Scientist: How does a nanobody grip a surface that mixes exposed aromatic rings with charged and polar side chains? The site is on a DUF2199 domain-containing protein from Pseudomonadota.

Target: METNTGSVLDDPRWHTFNSQGFDCSCGERHVGLFAIHLHHPLGWQGGDDYAADTDLTLDGNFLSSNYCVLDGKFFALRARLPIQMRGAAPKSFMFTVWSSLDRMDFEAFTRDYREGTLNKNNKVRARLVNRVGGFPDSFNLMGTAFQDLDGGPPLLLVHGVQAGVNNEHPMIAEQRNGIGVDRMLELFAAYGHEMRVPVANSN

Starting nanobody: QVQLQESGGGLVQPGGSLRLSCAASGDISSFHLQGWYRQSPGKQRELVATIYNNDFTLHVYSVKGRFTISRENAKNAWYLQMNSLKPEDTGVYYCHADDDDGNDSWGQGTQVTVSS

The two are predicted to dock like this:
């Protein structure tokens, strides 16, 4: 029988994943959700070595764990991209991604983080600047970045509309509506995490 | 609203060059960026290069050093110069523009085939 619910709480695989976990093609056993990290914006060419955030310069090229500058003209910061597990709020499938901001907004965000003046009401236009596996090409997808009062990376909510077809990018719909276990497994598999899901038992 | 039309595609040998052009039916100054995407058979459309209003350009790694995006605002046009072409560059190339509100426009595509 197909499960036809909106909630992962009705999927027995969700309980198993969060208790016993699944063996994974990566060689590990995973119990519960873990974040998928994208390490730099599309377009960074300098390898994965990070400078310290405190060494940020706005001229030329720079990469730290939280900030990226390309040619002194492109400014990006690391952001959280949550996709809600349907019916299990606040549980979310989490990506960390990169979001570009206009220079003034980038400077303001980095100042607020450095000075501890974060404000959840501060929100700015941003663009997702990664291809995210499991989705159509998401580069330049419009969104809004919100500061996190706990000092973590900003939250990115995507909301662009592709012209000519009035179609939402699937990421927009999935962020709004959440995803089920099948989609969770697809997203993990896109990053080399093919889970071995126990066969359903009809006891 | 604004219509985009690609030209310059065709059949070329490996190592050859092509220049793609995108002509817009109206003023492109309202767009935040212009770009080129490609779609290989059986794959999804993917970014190749983008150029922003401040003239920053970004090229994906697989084409960096070989392809160059450029723009002529006075002509409402932008271009993709493709050098040192490889068979894996084969696909349909689409021009793209996106405004400050996140609305985008797409061309109909031009075929590029790299084959010996």
């Amino acid at each position: 029988m197909e499960t036809n619910t909106g909630s992962v709480l009705d999927d027995p695989r969700w309980h198993t994943f969060n208790s016993q976990g699944f063996d994974c093609s990566c060689g590990e056993r995973h119990v519960g959700l873990f974040a998928i990290h994208l390490h730099h914006p599309l377009g960074w060419q300098g390898g994965d070595d990070y400078a310290a955030d405190t060494d940020l310069t706005l001229d030329g090229n720079f990469l730290s764990s939280n900030y990226c500058v390309l040619d002194g003209k492109f400014f990006a910061l690391r952001a959280r991209l949550p996709i809600q597990m349907r019916g299990a709020a606040p549980k979310s499938f989490m990506f960390t991604v990169w979001s570009s901001l206009d220079r003034m907004d980038f400077e303001a965000f980095t100042r607020d983080y450095r000075e501890g003046t974060l404000n959840k009401n501060n929100k700015v236009r941003a663009r997702l600047v990664n291809r995210v596996g499991g989705f159509p090409d998401s580069f330049n997808l419009m969104g809004t970045a919100f500061q996190d009062l706990d000092g973590g990376p900003p939250l990115l909510l995507v909301h662009g509309v592709q012209a000519g077809v009035n179609n939402e990018h699937p990421m927009i719909a999935e962020q709004r509506n959440g995803i089920g276990v099948d989609r969770m497994l697809e997203l993990f598999a896109a990053y080399g995490h093919e889970m071995r899901v126990p066969v359903a038992n009809s006891n | 609203q604004v219509q985009l039309q690609e030209s310059g595609g065709g059949l070329v040998q490996p190592g050859g060059s092509l220049r793609l052009s995108c002509a817009a039916s109206g003023d492109i100054s309202s767009f935040h960026l212009q770009g080129w995407y490609r779609q290989s058979p059986g794959k999804q459309r993917e970014l190749v290069a983008t150029i922003y209003n401040n003239d920053f350009t970004l090229h994906v790694y697989s084409v960096k050093g070989r392809f160059t995006i450029s723009r002529e605002n006075a002509k409402n046009a932008w271009y993709l110069q493709m050098n040192s072409l490889k068979p894996e560059d084969t696909g349909v190339y689409y021009c793209h523009a996106d405004d400050d509100d996140g609305n985008d426009s797409w061309g109909q595509g031009t075929q590029v085939t790299v084959s010996s």

Colleague: It has to cover the rings while giving polar groups partners. All structures and binding changes here are computed, not measured. Numbering is sequential along each chain, not an antibody scheme.

Scientist: Take p.Tyr52Ile with p.Phe56Lys, in the binder's CDR2.

Colleague: Tyr52 touches target Phe74 and hydrogen-bonds to Asn140; Phe56 rests against target Leu70, Asp71, Lys73 and Phe74. Predicted affinity decreases sharply, and no reliable pose emerges. Losing both rings probably leaves this patch poorly covered.

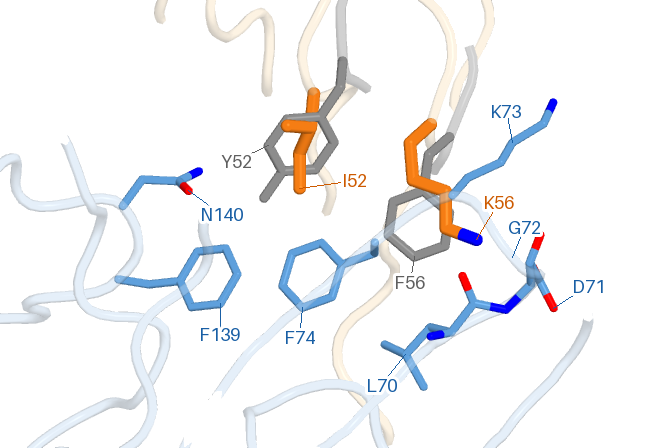
p.Tyr52Ile and p.Phe56Lys overlaid on the earlier pose near target Phe74 and Asn140, with old side chains gray, new ones orange and target residues blue. Only one of the repeated predictions is pictured each time, with dashes for its possible hydrogen bonds; only those that persist from model to model count as bonds in the text.

Scientist: What about p.Asp98Ser, in CDR3?

Colleague: Asp98 forms a salt bridge with target Arg127. The predicted effect is positive, so this variant becomes the parent sequence. Ser98 and binder His32 now hydrogen-bond to that arginine, though binder Leu47 loses a backbone bond to target Arg131. A small neutral partner may suit an already acidic loop.

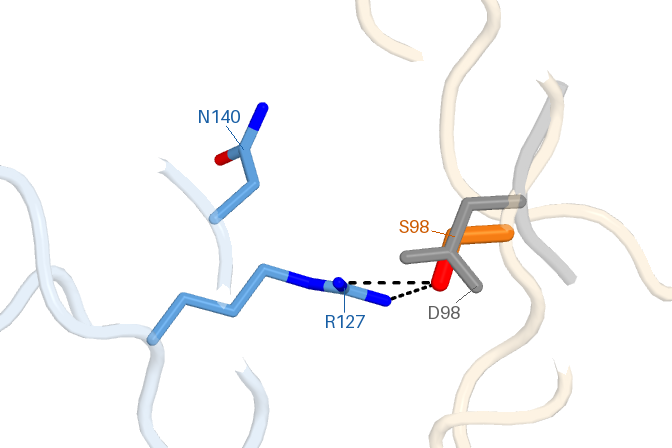
p.Asp98Ser beside target Arg127 and Asn140.

Scientist: And p.Gln34Ser, in CDR1?

Colleague: Gln34 has no persistent target contact. Predicted affinity is essentially unchanged, and the parent sequence stays. Serine makes none either, while hydrogen bonds from binder His32, Tyr37 and Thr50 disappear, apparently at little cost.

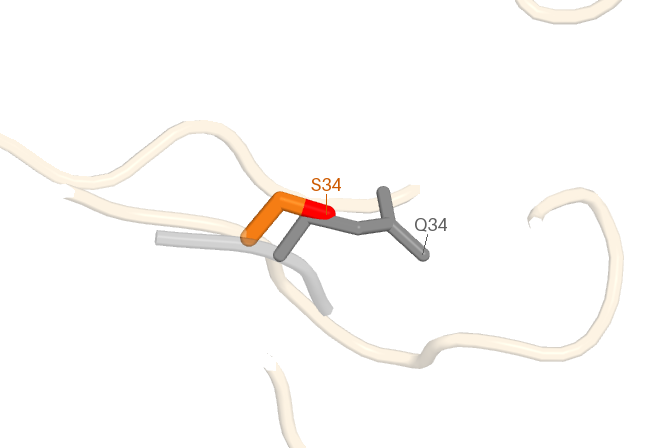
p.Gln34Ser, with no target residue close enough to draw.

Scientist: What does p.Phe56Arg do?

Colleague: It replaces the ring lying against target Leu70 and Phe74. Predicted affinity decreases steeply, with no dependable pose. A flexible, charged chain probably cannot reproduce that packing.

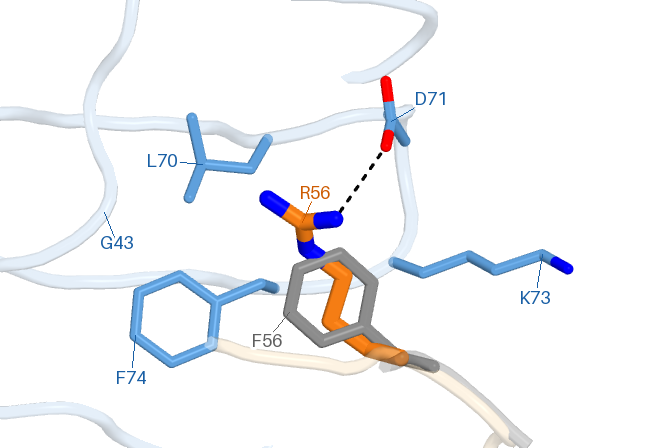
p.Phe56Arg near target Leu70, Asp71, Lys73 and Phe74.

Scientist: How about p.Thr50Asp with p.Asp100Asn?

Colleague: Thr50, in CDR2, hydrogen-bonds to target Asn140; Asp100, in CDR3, has a backbone bond to target Arg125. The predicted effect is strongly negative. Both bonds survive, although binder His32 loses its bond to target Arg127. Burying a charge at position 50 could be costly, but neither substitution is isolated.

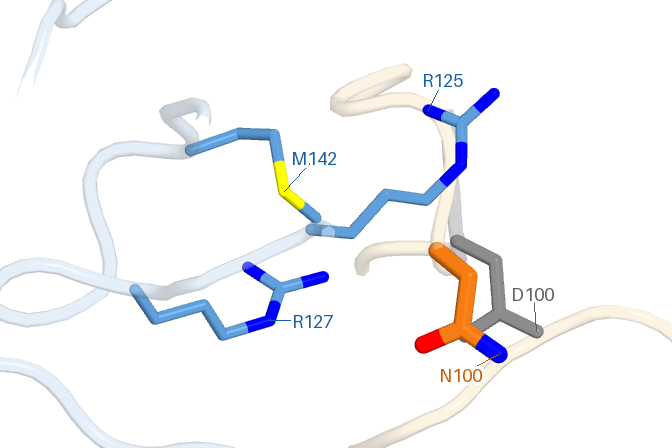
p.Asp100Asn near target Arg125, Arg127 and Met142.

Scientist: Suppose the substitution is p.Phe56Ile.

Colleague: Again the ring against target Leu70 and Phe74 goes. There is a large decrease in predicted affinity, and placement becomes uncertain. Hydrophobicity alone seems insufficient; the flat aromatic shape probably matters.

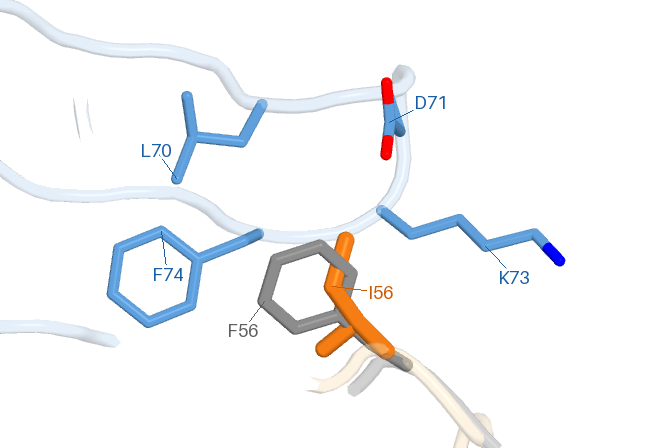
p.Phe56Ile near target Leu70, Asp71, Lys73 and Phe74.

Scientist: And p.Leu58Asp with p.Asp100Asn?

Colleague: Leu58, in CDR2, contacts target Gly43 and Phe139, while Asp100's backbone bonds to target Arg125. Predicted affinity decreases greatly, leaving no trustworthy pose. A carboxylate would suit that nonpolar spot poorly, though Asn100 may contribute.

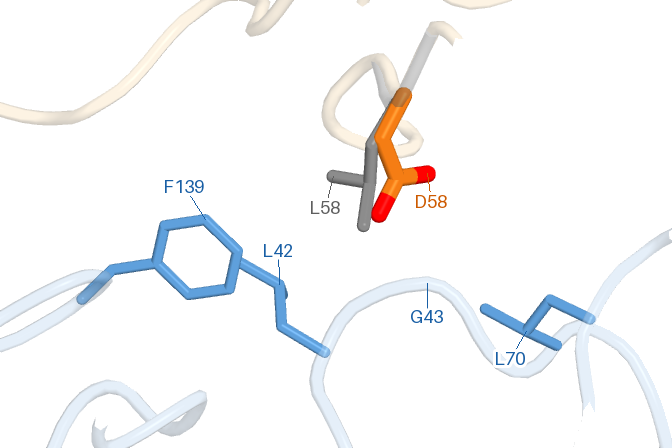
p.Leu58Asp overlaid on the earlier pose near target Leu42, Gly43 and Phe139.

Scientist: What happens with p.Tyr52Trp and p.Asn103Tyr?

Colleague: Tyr52 meets target Phe74 and Asn140; Asn103, in CDR3, grazes target Val161. Predicted affinity increases, and both enter the parent sequence. Trp52 packs against target Phe74 and Ser100, and Tyr103 against Val161. Added aromatic surface plausibly outweighs the hydrogen bonds lost at binder positions 32, 37, 50 and 52, but the credit cannot be divided.

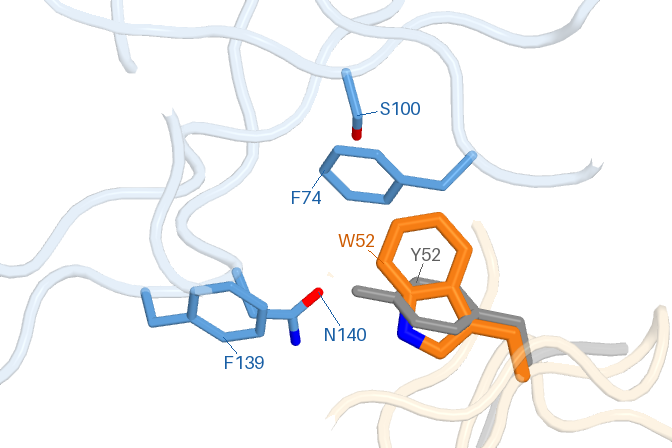
p.Tyr52Trp among target Phe74, Ser100, Phe139 and Asn140.

Scientist: What of p.Asn54Gly, in CDR2?

Colleague: Asn54 hydrogen-bonds to the backbone of target Lys73. The predicted effect is heavily negative. Glycine makes no lasting contact, and binder His32 leaves target Arg127, although binder Trp52 gains packing. The asparagine probably anchors the loop.

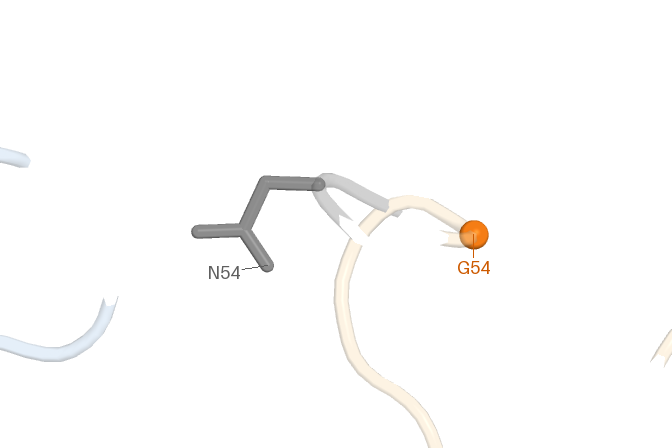
p.Asn54Gly with the old binder overlaid on the new pose and no target residue close enough to draw.

Scientist: Consider p.Phe56Trp with p.His96Ser.

Colleague: Phe56 now covers target Leu70, Lys73 and Phe74; His96, in CDR3, brushes target Asn140. Predicted affinity decreases substantially. Trp56 keeps the packing and hydrogen-bonds to target Asp71, but Ser96 makes no steady contact and binder Leu58 leaves target Gly43. The larger ring may displace its neighbor, or histidine may support CDR3.

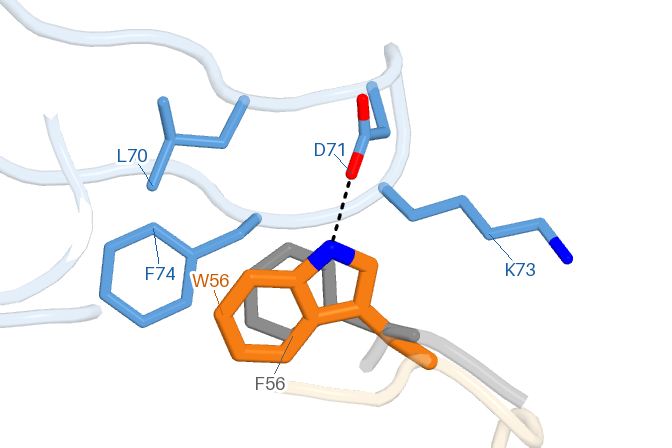
p.Phe56Trp against target Leu70, Asp71, Lys73 and Phe74.

Scientist: And p.Asp55Gly with p.Asp100Tyr?

Colleague: Asp55, in CDR2, only skims target Lys73; Asp100 has its backbone bond to target Arg125. The predicted effect is roughly neutral, so neither is kept. Gly55 still skims the lysine, and Tyr100 lightly touches target Arg125, Arg127 and Met142. Neither acid seems essential here, unless opposing effects cancel.

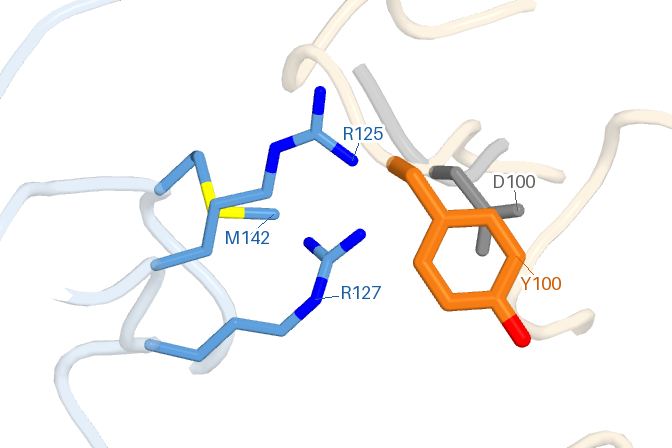
p.Asp100Tyr near target Arg125, Arg127 and Met142.

Scientist: What about p.Asp99Thr and p.Asp104Glu, both in CDR3?

Colleague: Asp99's backbone bonds to target Arg127, and Asp104 hardly reaches target Asn140. The predicted effect is positive, and the parent sequence takes both. Thr99 only grazes the arginine, but Glu104 hydrogen-bonds to Asn140, presumably through its extra reach. Binder Asp100 takes over Asp101's salt bridge to target Arg125, and binder Trp52 gains packing on target Arg127. Either substitution could be responsible.

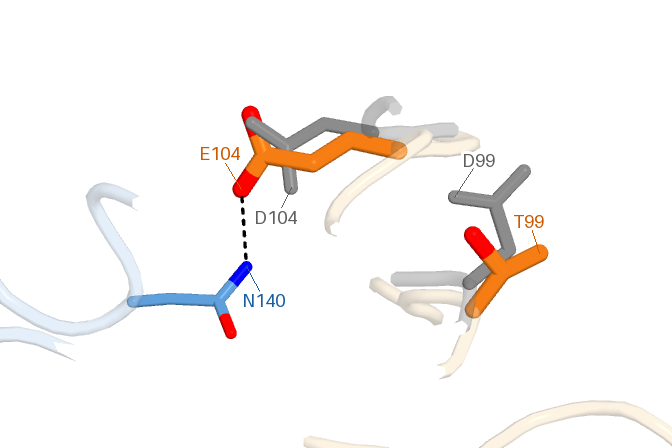
p.Asp99Thr and p.Asp104Glu, with target Asn140.

Scientist: How does p.Phe56Tyr fare with p.Tyr103Ala?

Colleague: Phe56 sits on target Leu70, Lys73 and Phe74, and Tyr103 on target Val161. Predicted affinity decreases by a wide margin. Tyr56 retains the packing, but Ala103 scarcely reaches the valine. Binder Ser98 and Glu104 lose hydrogen bonds to target Asn140, and binder Asp100 its salt bridge. CDR3 may have loosened, though the added hydroxyl could also hurt.

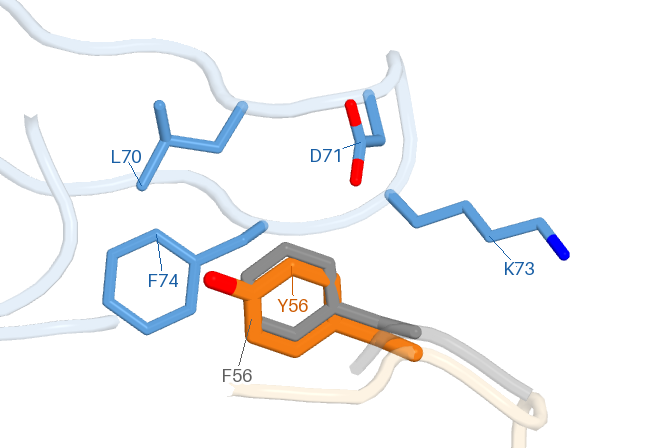
p.Phe56Tyr against target Leu70, Asp71, Lys73 and Phe74.

Scientist: And p.Asn54Arg with p.Phe56Leu?

Colleague: Asn54 holds the backbone of target Lys73, beside Phe56's contact with target Leu70 and Phe74. The predicted effect is severely negative, with no convincing pose. Removing both the polar anchor and the ring probably unseats CDR2.

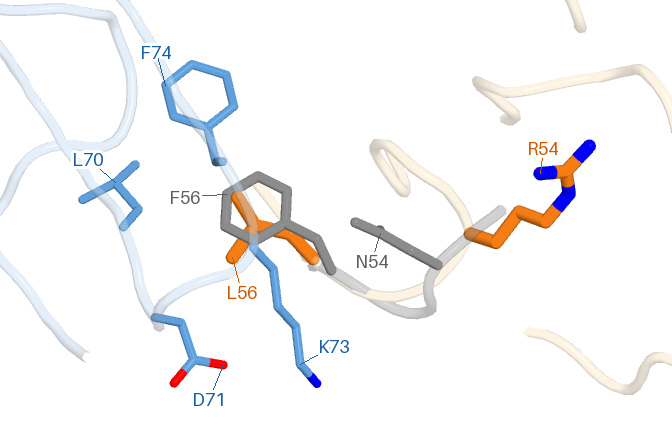
p.Asn54Arg and p.Phe56Leu near target Leu70, Asp71, Lys73 and Phe74.

Scientist: What follows from p.Asp55Asn with p.Ser98Pro?

Colleague: Asp55 brushes target Lys73, and Ser98 currently hydrogen-bonds to target Asn140. Predicted affinity decreases sharply. Asn55 remains peripheral, while Pro98 and binder Glu104 both lack bonds to Asn140, and binder Leu33 and Trp52 leave target Arg127. Proline, rigid and without a hydroxyl, is the likelier cause.

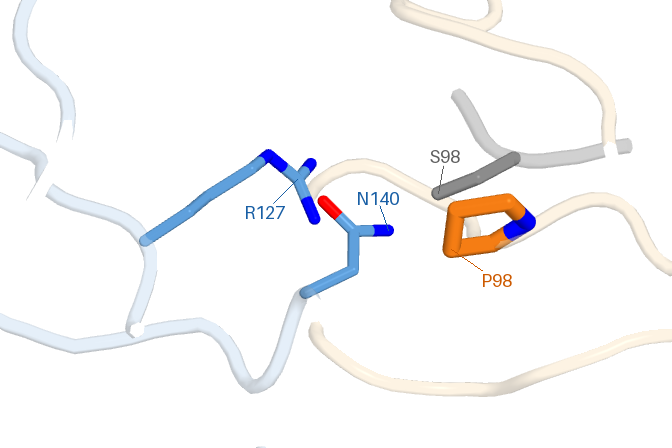
p.Ser98Pro near target Arg127 and Asn140.

Scientist: And p.Phe56Trp with p.Tyr103Arg?

Colleague: The old rings meet target Leu70, Lys73 and Phe74, and target Val161, respectively. The predicted effect is negative. Trp56 adds a hydrogen bond to target Asp71, and Arg103 still contacts the valine, but binder Asp100's salt bridge and Glu104's hydrogen bond vanish. Either replacement may shift the binder enough to disturb CDR3.

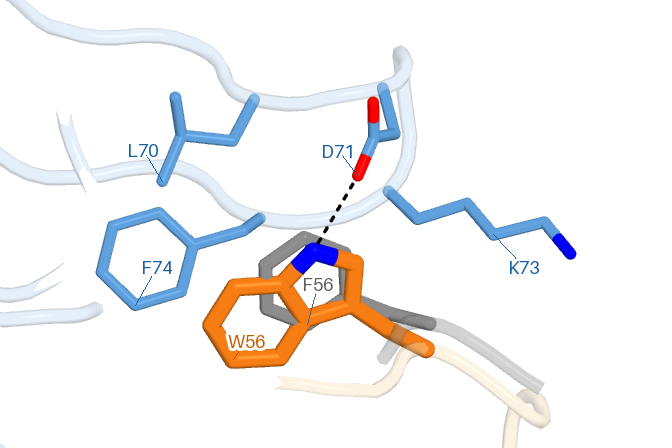
p.Phe56Trp beside target Leu70, Asp71, Lys73 and Phe74.

Scientist: Which design comes out best overall?

Colleague: The one carrying p.Tyr52Trp, p.Asp98Ser, p.Asp99Thr, p.Asn103Tyr and p.Asp104Glu. Its predicted affinity is far above the start's, and its interface is confidently modelled.

Final nanobody: QVQLQESGGGLVQPGGSLRLSCAASGDISSFHLQGWYRQSPGKQRELVATIWNNDFTLHVYSVKGRFTISRENAKNAWYLQMNSLKPEDTGVYYCHASTDDGYESWGQGTQVTVSS

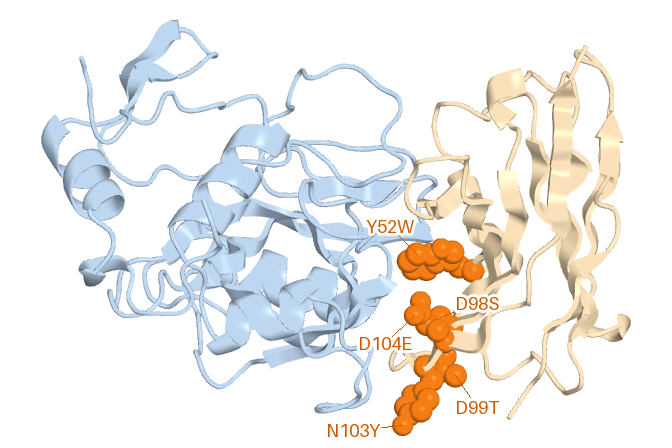
The final complex, with target pale blue, binder pale orange and side chains that differ from the start as orange spheres.

Scientist: So what does this target want?

Colleague: The predictions favor aromatic coverage of target Phe74 by binder Phe56 and Trp52, with Asn54 securing the target's Lys73 backbone. Binder Leu47 and Leu58 supply nonpolar contact with target Phe139, and framework Glu46 pairs with target Arg131. In CDR3 they favor a small hydroxyl at 98 and a long acid at 104 for target Asn140, plus tyrosine at 103 over target Val161, though only Ser98 is supported by a lone substitution.

They disfavor charged or aliphatic residues at binder position 56, where even other rings bring no gain in the pairings tried, and glycine at 54. With less certainty, since these come in pairs, they also disfavor acids at 50 or 58, proline at 98 and losing the ring at 103.